Side-chain changes in an antibody Fv against a RelE/StbE family toxin

The target was a bacterial addiction module toxin of the RelE/StbE family. The site combined a partly hydrophobic helical surface with a neighboring strand and charged loops.

Target sequence: MDKVTKALKALNEYERKVAKLILEKIIRKDFSNLDIKKLKSREDIFRIRKGKIRIIYRIDKKGEVFILTIERRSDKTYKGL

Starting Fv: VH: QVQLQESGPGLVAPSQSLSITCTVSGFSLVLKIINWVRQPPGKGLEWLGMIRLFDRKSYNSALKSRLSISKDNSKSQVFLKMNSLHTDDTARYYCARTGLGAMRYWGQGTTLTVSS VL: DIVLTQSPASLSASVGETVTITCRASGNVKNYLAWYQQKQGKSPQLLVYSVSNLLDGVPSRFSGSGSGTQYSLKINSLQPEDFGSYYCQHSNSKPATFGGGTKLEIK

Modelled complex:
């Protein structure tokens, strides 16, 4: 089972539906209505947030999209912050 | 290296069904969009449909009732099935992977002839 | 579905000439428009994506432009290898459609 499929299974049903829609937009290069930030240390790595979901992805020089992580917002945010 | 290769029966009788396989290499089908396109002899390109992320599918509305697209990620294969063939389904059939929002990578195509 | 109307359907030109092919959409394609070249007996090849972006390796004599419902592919200083068929295509969130094609022939 690939990394993306495993990460999606760890989400609840609503979160998984939202994450899947975001992934489809990213792969199509449709960045409209997405909360996107570029990571400080890398020009080619981006973070999308939607509710409690965070997706980190990379775009290479040929325009190919690589999904790096799909996760719920930090446990630190919910436990110690 | 990204590669796509179509394979099919070559010749099929009217009213029967078509099955064409697109075998890919150099990439994983996970999170990829694969399109099917055909071209009748001497004519233009016609989009047939696509299989998107999470097995979501879209089809050419004029052909939708006869088409089925599926895939097997572990075999690196995408399948086009078409029922109730007519002689005007004679064409070269292509699979193509989306990249940069367009059909970036194309197979060589395979010819289907529908004839008695 | 969005209908793409290409013009002209065919065009004769000489090496060194500049030609323009147009693609009119029946609705706004939000700049999700691509151009493909198909040489006789070969698979289509992507030339331009997102209206004006040349794929790596495509000669700079090709250029795409347009917005809304009107789009163009311009080929400056035609070379022998540029003759063939050209197709526009949109693939926004709706089903993809191709234009009818333009056959570019040597005069």
């Amino acid at each position: 089972m690939d990394k993306v499929t495993k990460a999606l299974k760890a989400l609840n049903e609503y979160e998984r539906k939202v994450a899947k829609l975001i992934l489809e937009k990213i792969i199509r290069k449709d960045f409209s209505n997405l909360d996107i930030k570029k990571l400080k240390s890398r020009e080619d790595i981006f973070r999308i947030r939607k509710g409690k979901i965070r997706i980190i992805y990379r775009i290479d020089k040929k325009g190919e999209v690589f999904i790096l992580t799909i996760e719920r917002r930090s446990d630190k945010t919910y436990k110690g912050l | 290296q990204v590669q796509l290769q179509e394979s099919g029966p070559g010749l099929v009788a009217p009213s029967q069904s078509l099955s064409i396989t697109c075998t890919v290499s150099g990439f994983s089908l996970v999170l990829k969009i694969i399109n099917w396109v055909r071209q009748p002899p001497g004519k233009g390109l016609e989009w047939l449909g696509m299989i998107r992320l999470f097995d979501r599918k879209s089809y050419n509305s004029a052909l939708k009732s006869r088409l089925s697209i599926s895939k097997d990620n572990s075999k690196s294969q995408v399948f086009l099935k078409m029922n109730s063939l007519h002689t005007d389904d004679t064409a070269r059939y292509y699979c193509a992977r989306t990249g940069l929002g367009a059909m970036r990578y194309w197979g060589q195509g395979t010819t289907l002839t529908v004839s008695s | 579905d969005i209908v793409l109307t290409q013009s002209p359907a065919s065009l004769s030109a000489s090496v060194g000439e500049t030609v323009t092919i147009t693609c009119r959409a029946s609705g706004n394609v939000k700049n999700y428009l691509a151009w493909y070249q198909q040489k006789q007996g070969k698979s289509p090849q992507l030339l331009v994506y997102s209206v004006s972006n040349l794929l790596d390796g495509v000669p700079s004599r090709f250029s795409g432009s347009g917005s809304g419902t009107q789009y163009s592919l311009k080929i400056n200083s035609l070379q022998p290898e540029d003759f063939g068929s050209y197709y526009c295509q949109h693939s926004n969130s709706k089903p993809a459609t191709f234009g009818g094609g333009t056959k570019l022939e040597i005069k």

All structures and binding outcomes were computed, not measured. Binder residues carry H: or L: for the heavy or light chain and are numbered sequentially along each; target residues have no prefix.

In the starting model, H:Leu31 lay against Val4 and Ile67, while H:Leu53 and H:Phe54 covered the helical surface around Leu23. H:Arg56 and H:Arg97 formed salt bridges with Glu24 and Glu64, respectively. Each round modified the best design so far, called the parent.

In round 1, the prediction for H:Leu53Asn + H:Phe54Gln + L:Ser93Lys was strongly unfavorable. The variant could not be placed reliably on the target. The two CDR-H2 residues had together covered Leu8, Lys20, Leu23, Glu24 and Ile27, and polar amides probably suited this largely nonpolar patch poorly. L:Ser93 had made no stable contact.

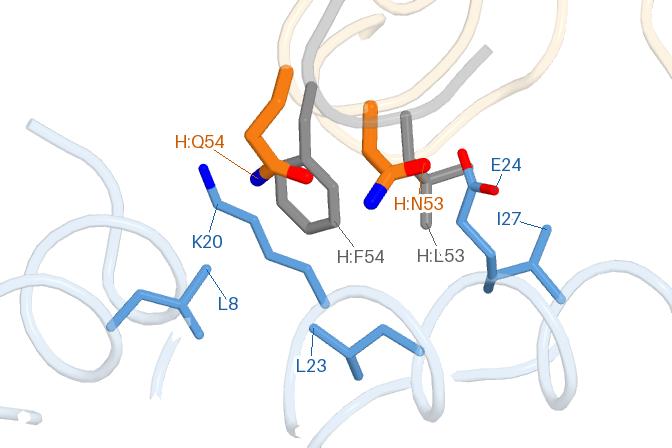
H:Leu53Asn and H:Phe54Gln are overlaid on the parent's pose near Leu8, Leu23 and Ile27, with old side chains gray, new ones orange and target residues blue. Each close-up shows one of several predicted models, with close polar atoms joined by dashes; the text follows the consensus of the predictions, so the two can differ.

According to the structural model, H:Lys32Arg increased binding in round 2, and it was kept. The CDR-H1 lysine had only grazed Glu64, whereas arginine hydrogen-bonded to the Val65 backbone. Its longer reach and guanidinium group plausibly gave it access to the strand.

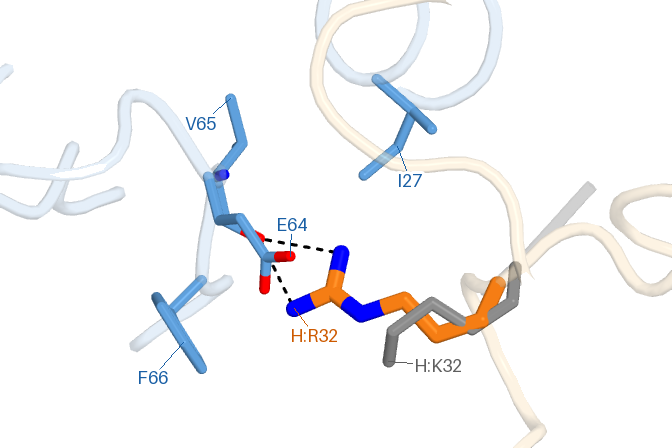
H:Lys32Arg is shown with Glu64, Val65 and Phe66.

In round 3, the binder with H:Phe54Trp + H:Arg97Lys + L:Tyr32Phe was predicted to outbind the parent by a wide margin and replaced it. Tryptophan retained Leu8, Lys20 and Leu23, and lysine preserved the Glu64 salt bridge from CDR-H3. L:Phe32 in CDR-L1 rested against Asp30, where tyrosine had found no lasting partner. H:Arg32 also gained a salt bridge to Glu64, while H:Val30 loosened from Asp2. The round did not separate these contributions.

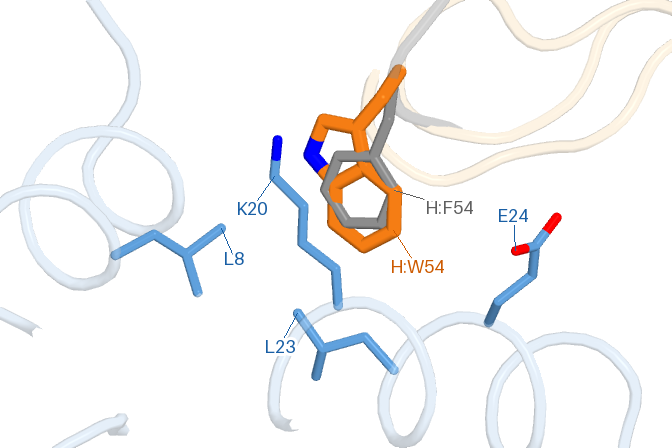
H:Phe54Trp is shown with Leu8, Lys20, Leu23 and Glu24.

The computed effect of H:Arg32Tyr + H:Lys97His + H:Leu100Glu in round 4 was highly unfavorable, and no dependable complex emerged. Both cationic partners of Glu64 were removed and an acid was added to CDR-H3, which likely spoiled the charge match with the strand.

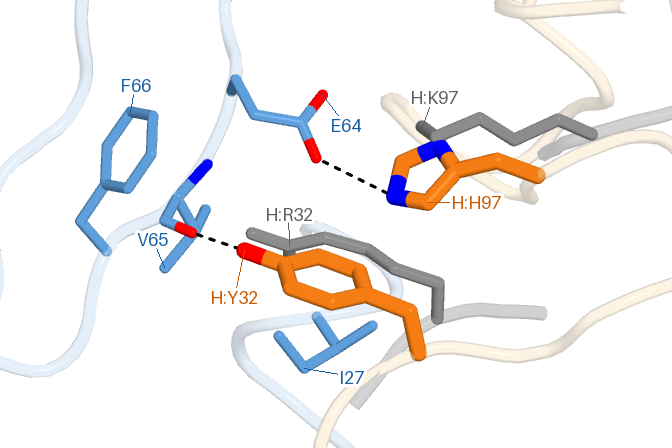
H:Arg32Tyr and H:Lys97His are shown with Glu64, Val65 and Phe66.

In the round 5 model, H:Leu31Ile decreased binding. Isoleucine kept Val4 but exchanged Ile67 for Ile27. New contacts from H:Ile33 to Ile27 and H:Trp54 to Glu24 did not compensate, suggesting that leucine's branching fitted the space between Val4 and Ile67 better.

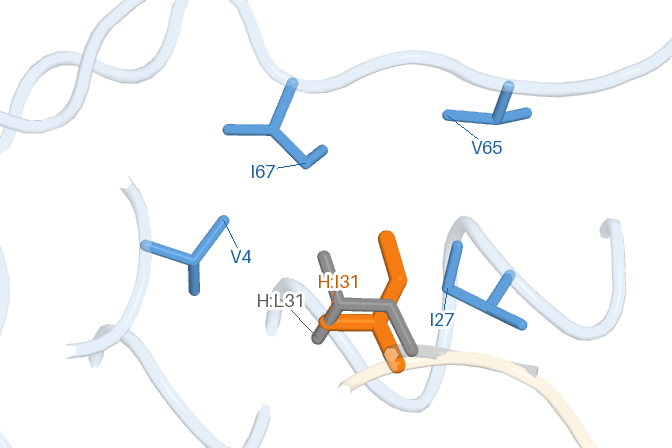
H:Leu31Ile is shown with Val4, Ile27 and Ile67.

The binder with H:Leu53Phe, in round 6, was predicted to fall far short of the parent. Phenylalanine still touched Glu24 and Ile27 but lost Leu23. Hydrophobicity alone was apparently insufficient, and the flat ring may have been unable to settle where leucine did.

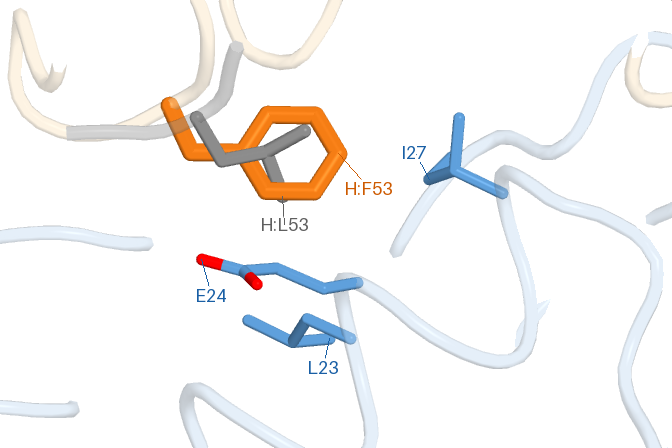
H:Leu53Phe is shown with Leu23, Glu24 and Ile27.

For round 7, the predicted effect of H:Arg32Leu + H:Leu100Tyr + L:Phe32Tyr was severely unfavorable. Leucine could not reproduce arginine's polar bonds to Glu64 and Val65, and the light chain lost Asp30. H:Tyr100 hydrogen-bonded to the backbone of Lys62 and Gly63, but the Fv shifted and H:Leu53 left Leu23.

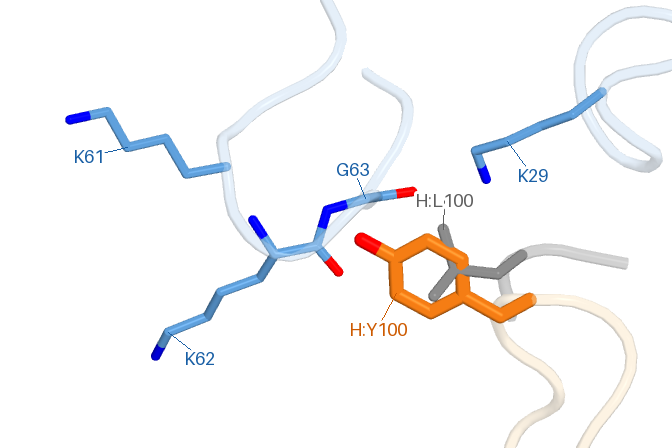
H:Leu100Tyr is shown with Lys29, Lys62 and Gly63.

Modelling in round 8 indicated that H:Leu53Pro + H:Gly101Glu + H:Arg104Asn greatly decreased binding. Proline gave up leucine's helical contacts, H:Glu101 merely brushed Arg28, and H:Asn104 bonded to Glu64 where arginine had bonded to the Lys62 backbone. The Fv moved, perhaps because CDR-H2 had lost an anchor.

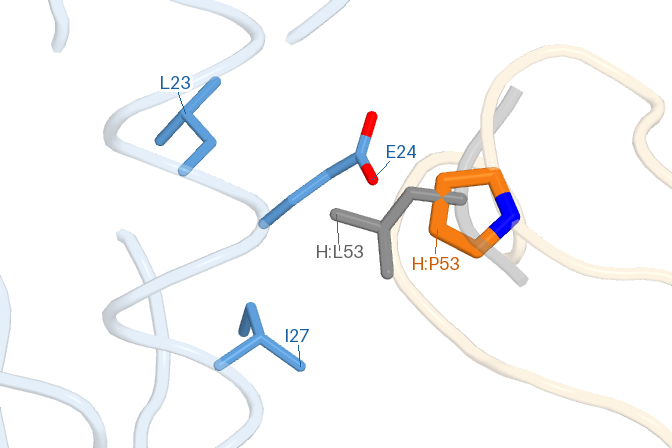
H:Leu53Pro is shown with Leu23, Glu24 and Ile27.

In round 9, the binder with H:Arg32Lys + H:Arg52Ile + H:Tyr105Leu was expected to bind much more weakly than the parent. H:Lys32 lost the Glu64 salt bridge and Val65 hydrogen bond, so charge alone seemed inadequate there. H:Ile52 touched Glu24 but could not replace arginine's salt bridge to it. H:Leu105 lost a marginal contact with Lys62, and H:Trp54 left Leu23.

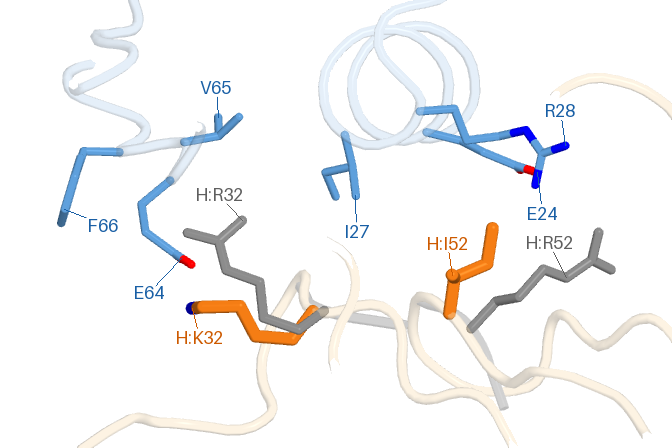
H:Arg32Lys and H:Arg52Ile are shown with Glu24, Glu64 and Val65.

The prediction for H:Trp54Phe + H:Lys97Arg + L:Asn31Lys in round 10 was unfavorable. Phenylalanine covered much the same patch as tryptophan, and neither residue at L:31 engaged the target. H:Arg97 still paired with Glu64, but H:Arg32 no longer did, possibly because the two bulky arginines competed for that carboxylate.

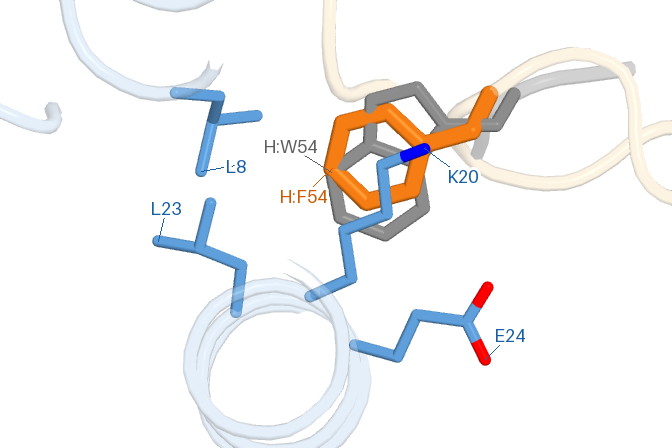
H:Trp54Phe is shown with Leu8, Lys20, Leu23 and Glu24.

According to the round 11 model, H:Arg32Asn + H:Trp54Tyr + H:Gly101Gln sharply reduced binding. The short asparagine lost the strand contacts, and H:Gln101 found no stable partner. Tyrosine hydrogen-bonded to Glu24 but left Leu8 and Leu23. The Fv shifted and H:Leu53 lost its packing, so both the polar and nonpolar parts of the interface were disturbed.

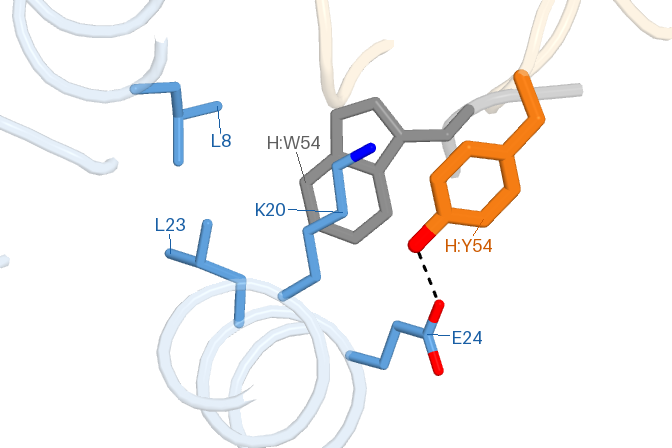
H:Trp54Tyr is shown with Leu8, Lys20, Leu23 and Glu24.

The round 12 binder, with H:Trp54Phe + L:Asn31Lys + L:Ser93Pro, was predicted to outbind the parent and was carried forward. Phenylalanine retained tryptophan's partners, L:Lys31 remained unengaged, and proline in CDR-L3 settled against Arg28. The first two changes had also appeared in round 10, so the different result lay in retaining H:Lys97, adding L:Pro93, or both.

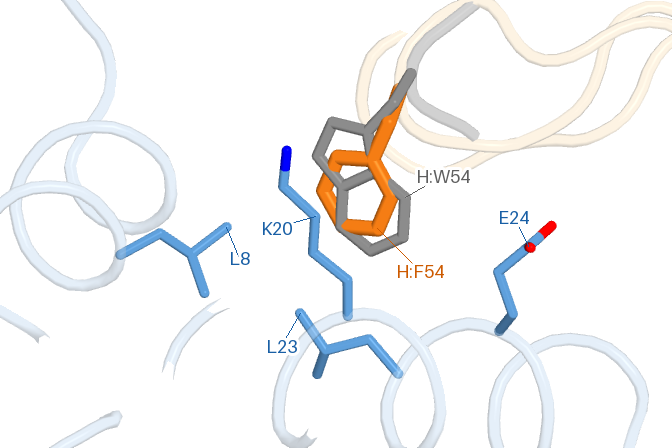
H:Trp54Phe is shown beside Leu8, Lys20, Leu23 and Glu24.

In round 13, the computed effect of H:Leu53Tyr + H:Leu100Tyr + H:Tyr105Gly was strongly unfavorable. No reliable binding geometry was found. The replaced residues had touched the helix around Leu23, Gly63 and, faintly, Lys62, respectively. A ring at H:53 was a plausible cause given round 6, although it was not isolated here.

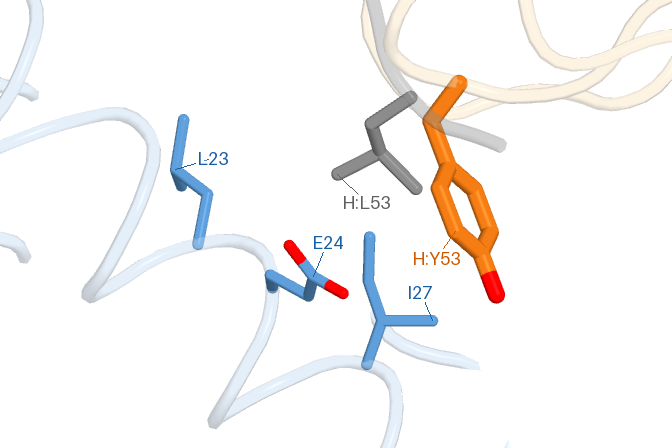
H:Leu53Tyr is shown with Leu23, Glu24 and Ile27.

The model for round 14 indicated that H:Lys97Arg alone greatly decreased binding. Both residues formed a salt bridge with Glu64, so the contacts did not explain the loss. The result nevertheless supported a role for lysine in the round 3 gain.

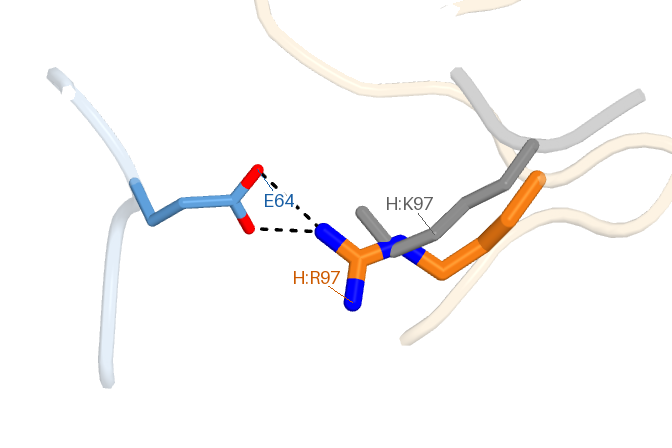
H:Lys97Arg is shown with Glu64.

In round 15, the binder with H:Arg52Phe + H:Thr98Asn + L:Pro93Ala was predicted to underperform the parent. Phenylalanine forfeited a Glu24 salt bridge and only skimmed Arg28, while alanine lost proline's packing on Arg28. The faint contact of H:Asn98 with Glu64 apparently offered little in return.

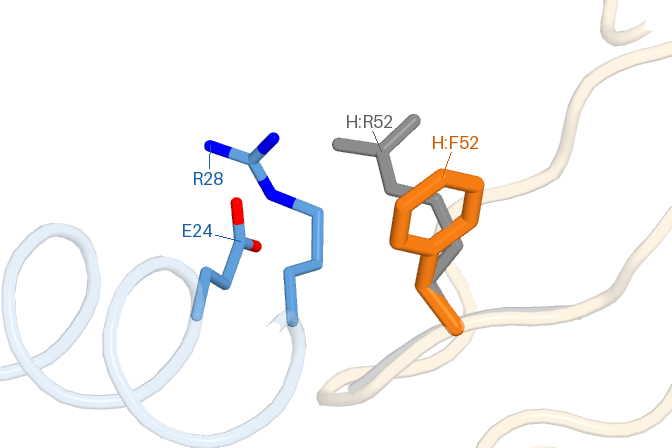
H:Arg52Phe is shown with Glu24 and Arg28.

The prediction for H:Val30Thr + L:Pro93Ser + L:Pro95Ser in round 16 was favorable, and this variant became the parent. Threonine, like valine, only grazed Asp2. L:Ser93 loosened the Arg28 contact, and L:95 had no stable partner before or after. L:Phe32 gained packing against Lys29, perhaps because removing the prolines let the light-chain loops adjust, but the changed residues' own contacts did not explain the gain.

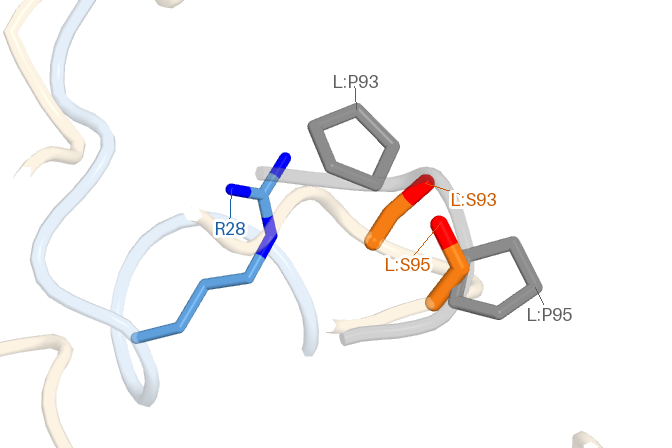
L:Pro93Ser and L:Pro95Ser are shown with Arg28.

As modelled in round 17, H:Thr30Asn + H:Leu31Ile + H:Lys97Tyr greatly weakened binding. Asparagine gained a hydrogen bond to Asp2, but isoleucine again traded Ile67 for Ile27. Tyrosine replaced lysine's Glu64 salt bridge with a hydrogen bond and packing, and L:Phe32 lost Lys29. A new salt bridge from H:Arg104 to Glu64 evidently did not make up the difference.

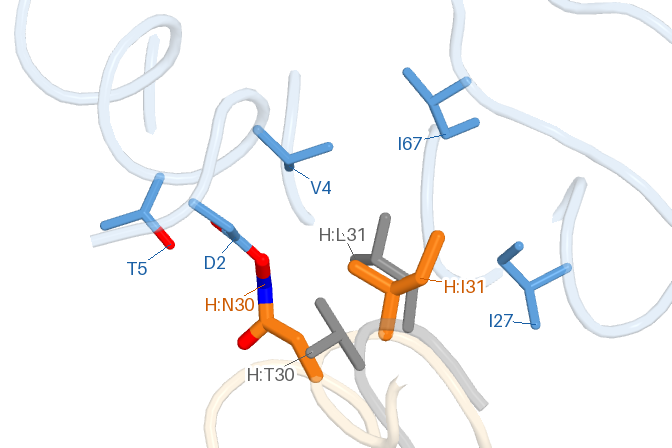
H:Thr30Asn and H:Leu31Ile are shown with Asp2, Val4, Ile27 and Ile67.

In round 18, the binder with H:Arg52Tyr + H:Leu53Asp + H:Leu100Tyr was expected to bind less well than the parent. The tyrosines hydrogen-bonded to the backbones of Glu24 and Lys62, respectively, but the H:Arg52 salt bridge and the H:Arg104 bond to Lys62 disappeared. Aspartate made no lasting contact, consistent with an acid being ill suited to a nonpolar patch beside Glu24.

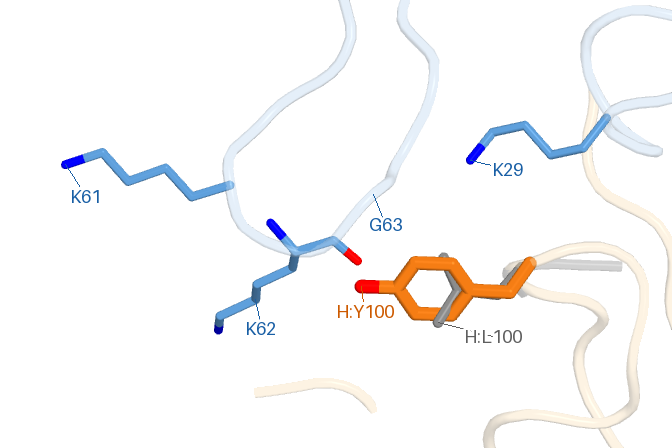
H:Leu100Tyr is shown beside Lys29, Lys62 and Gly63.

The best design overall came from round 16 and was predicted to bind far better than the start, with a confidently modelled interface. Its net changes were H:Val30Thr + H:Lys32Arg + H:Arg97Lys + L:Asn31Lys + L:Tyr32Phe + L:Pro95Ser.

Final Fv: VH: QVQLQESGPGLVAPSQSLSITCTVSGFSLTLRIINWVRQPPGKGLEWLGMIRLFDRKSYNSALKSRLSISKDNSKSQVFLKMNSLHTDDTARYYCAKTGLGAMRYWGQGTTLTVSS VL: DIVLTQSPASLSASVGETVTITCRASGNVKKFLAWYQQKQGKSPQLLVYSVSNLLDGVPSRFSGSGSGTQYSLKINSLQPEDFGSYYCQHSNSKSATFGGGTKLEIK

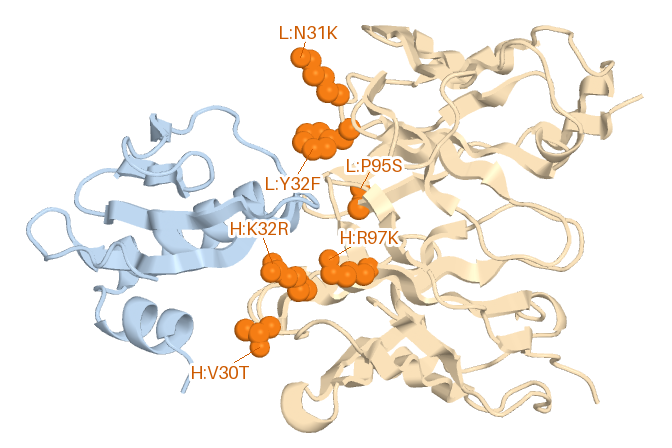
The final complex is shown with the target pale blue, the binder pale orange and side chains that differ from the start as orange spheres.

The predictions favored a closely fitted hydrophobic center flanked by positive charges. The center called for leucine at H:31 against Val4 and Ile67, leucine at H:53 against Leu23 and Ile27, and phenylalanine or tryptophan at H:54 over Leu8, Lys20 and Leu23. Glu64 was best served by lysine at H:97 and arginine at H:32, which also reached the Val65 backbone; single changes supported both preferences. Glu24 paired with H:Arg52 and H:Arg56, although the former was only changed in combinations and the latter never. At the rim, with less direct support, L:Phe32 lay against Lys29 and Asp30, H:Leu100 against Gly63, and H:Arg104 against Lys62.

The predictions disfavored isoleucine at H:31, variants with aromatic, polar or proline residues at H:53, and variants that removed the cationic partners of either glutamate. Lysine and arginine were not interchangeable around Glu64, and new hydrogen bonds did not rescue designs that had given up central packing or salt bridges.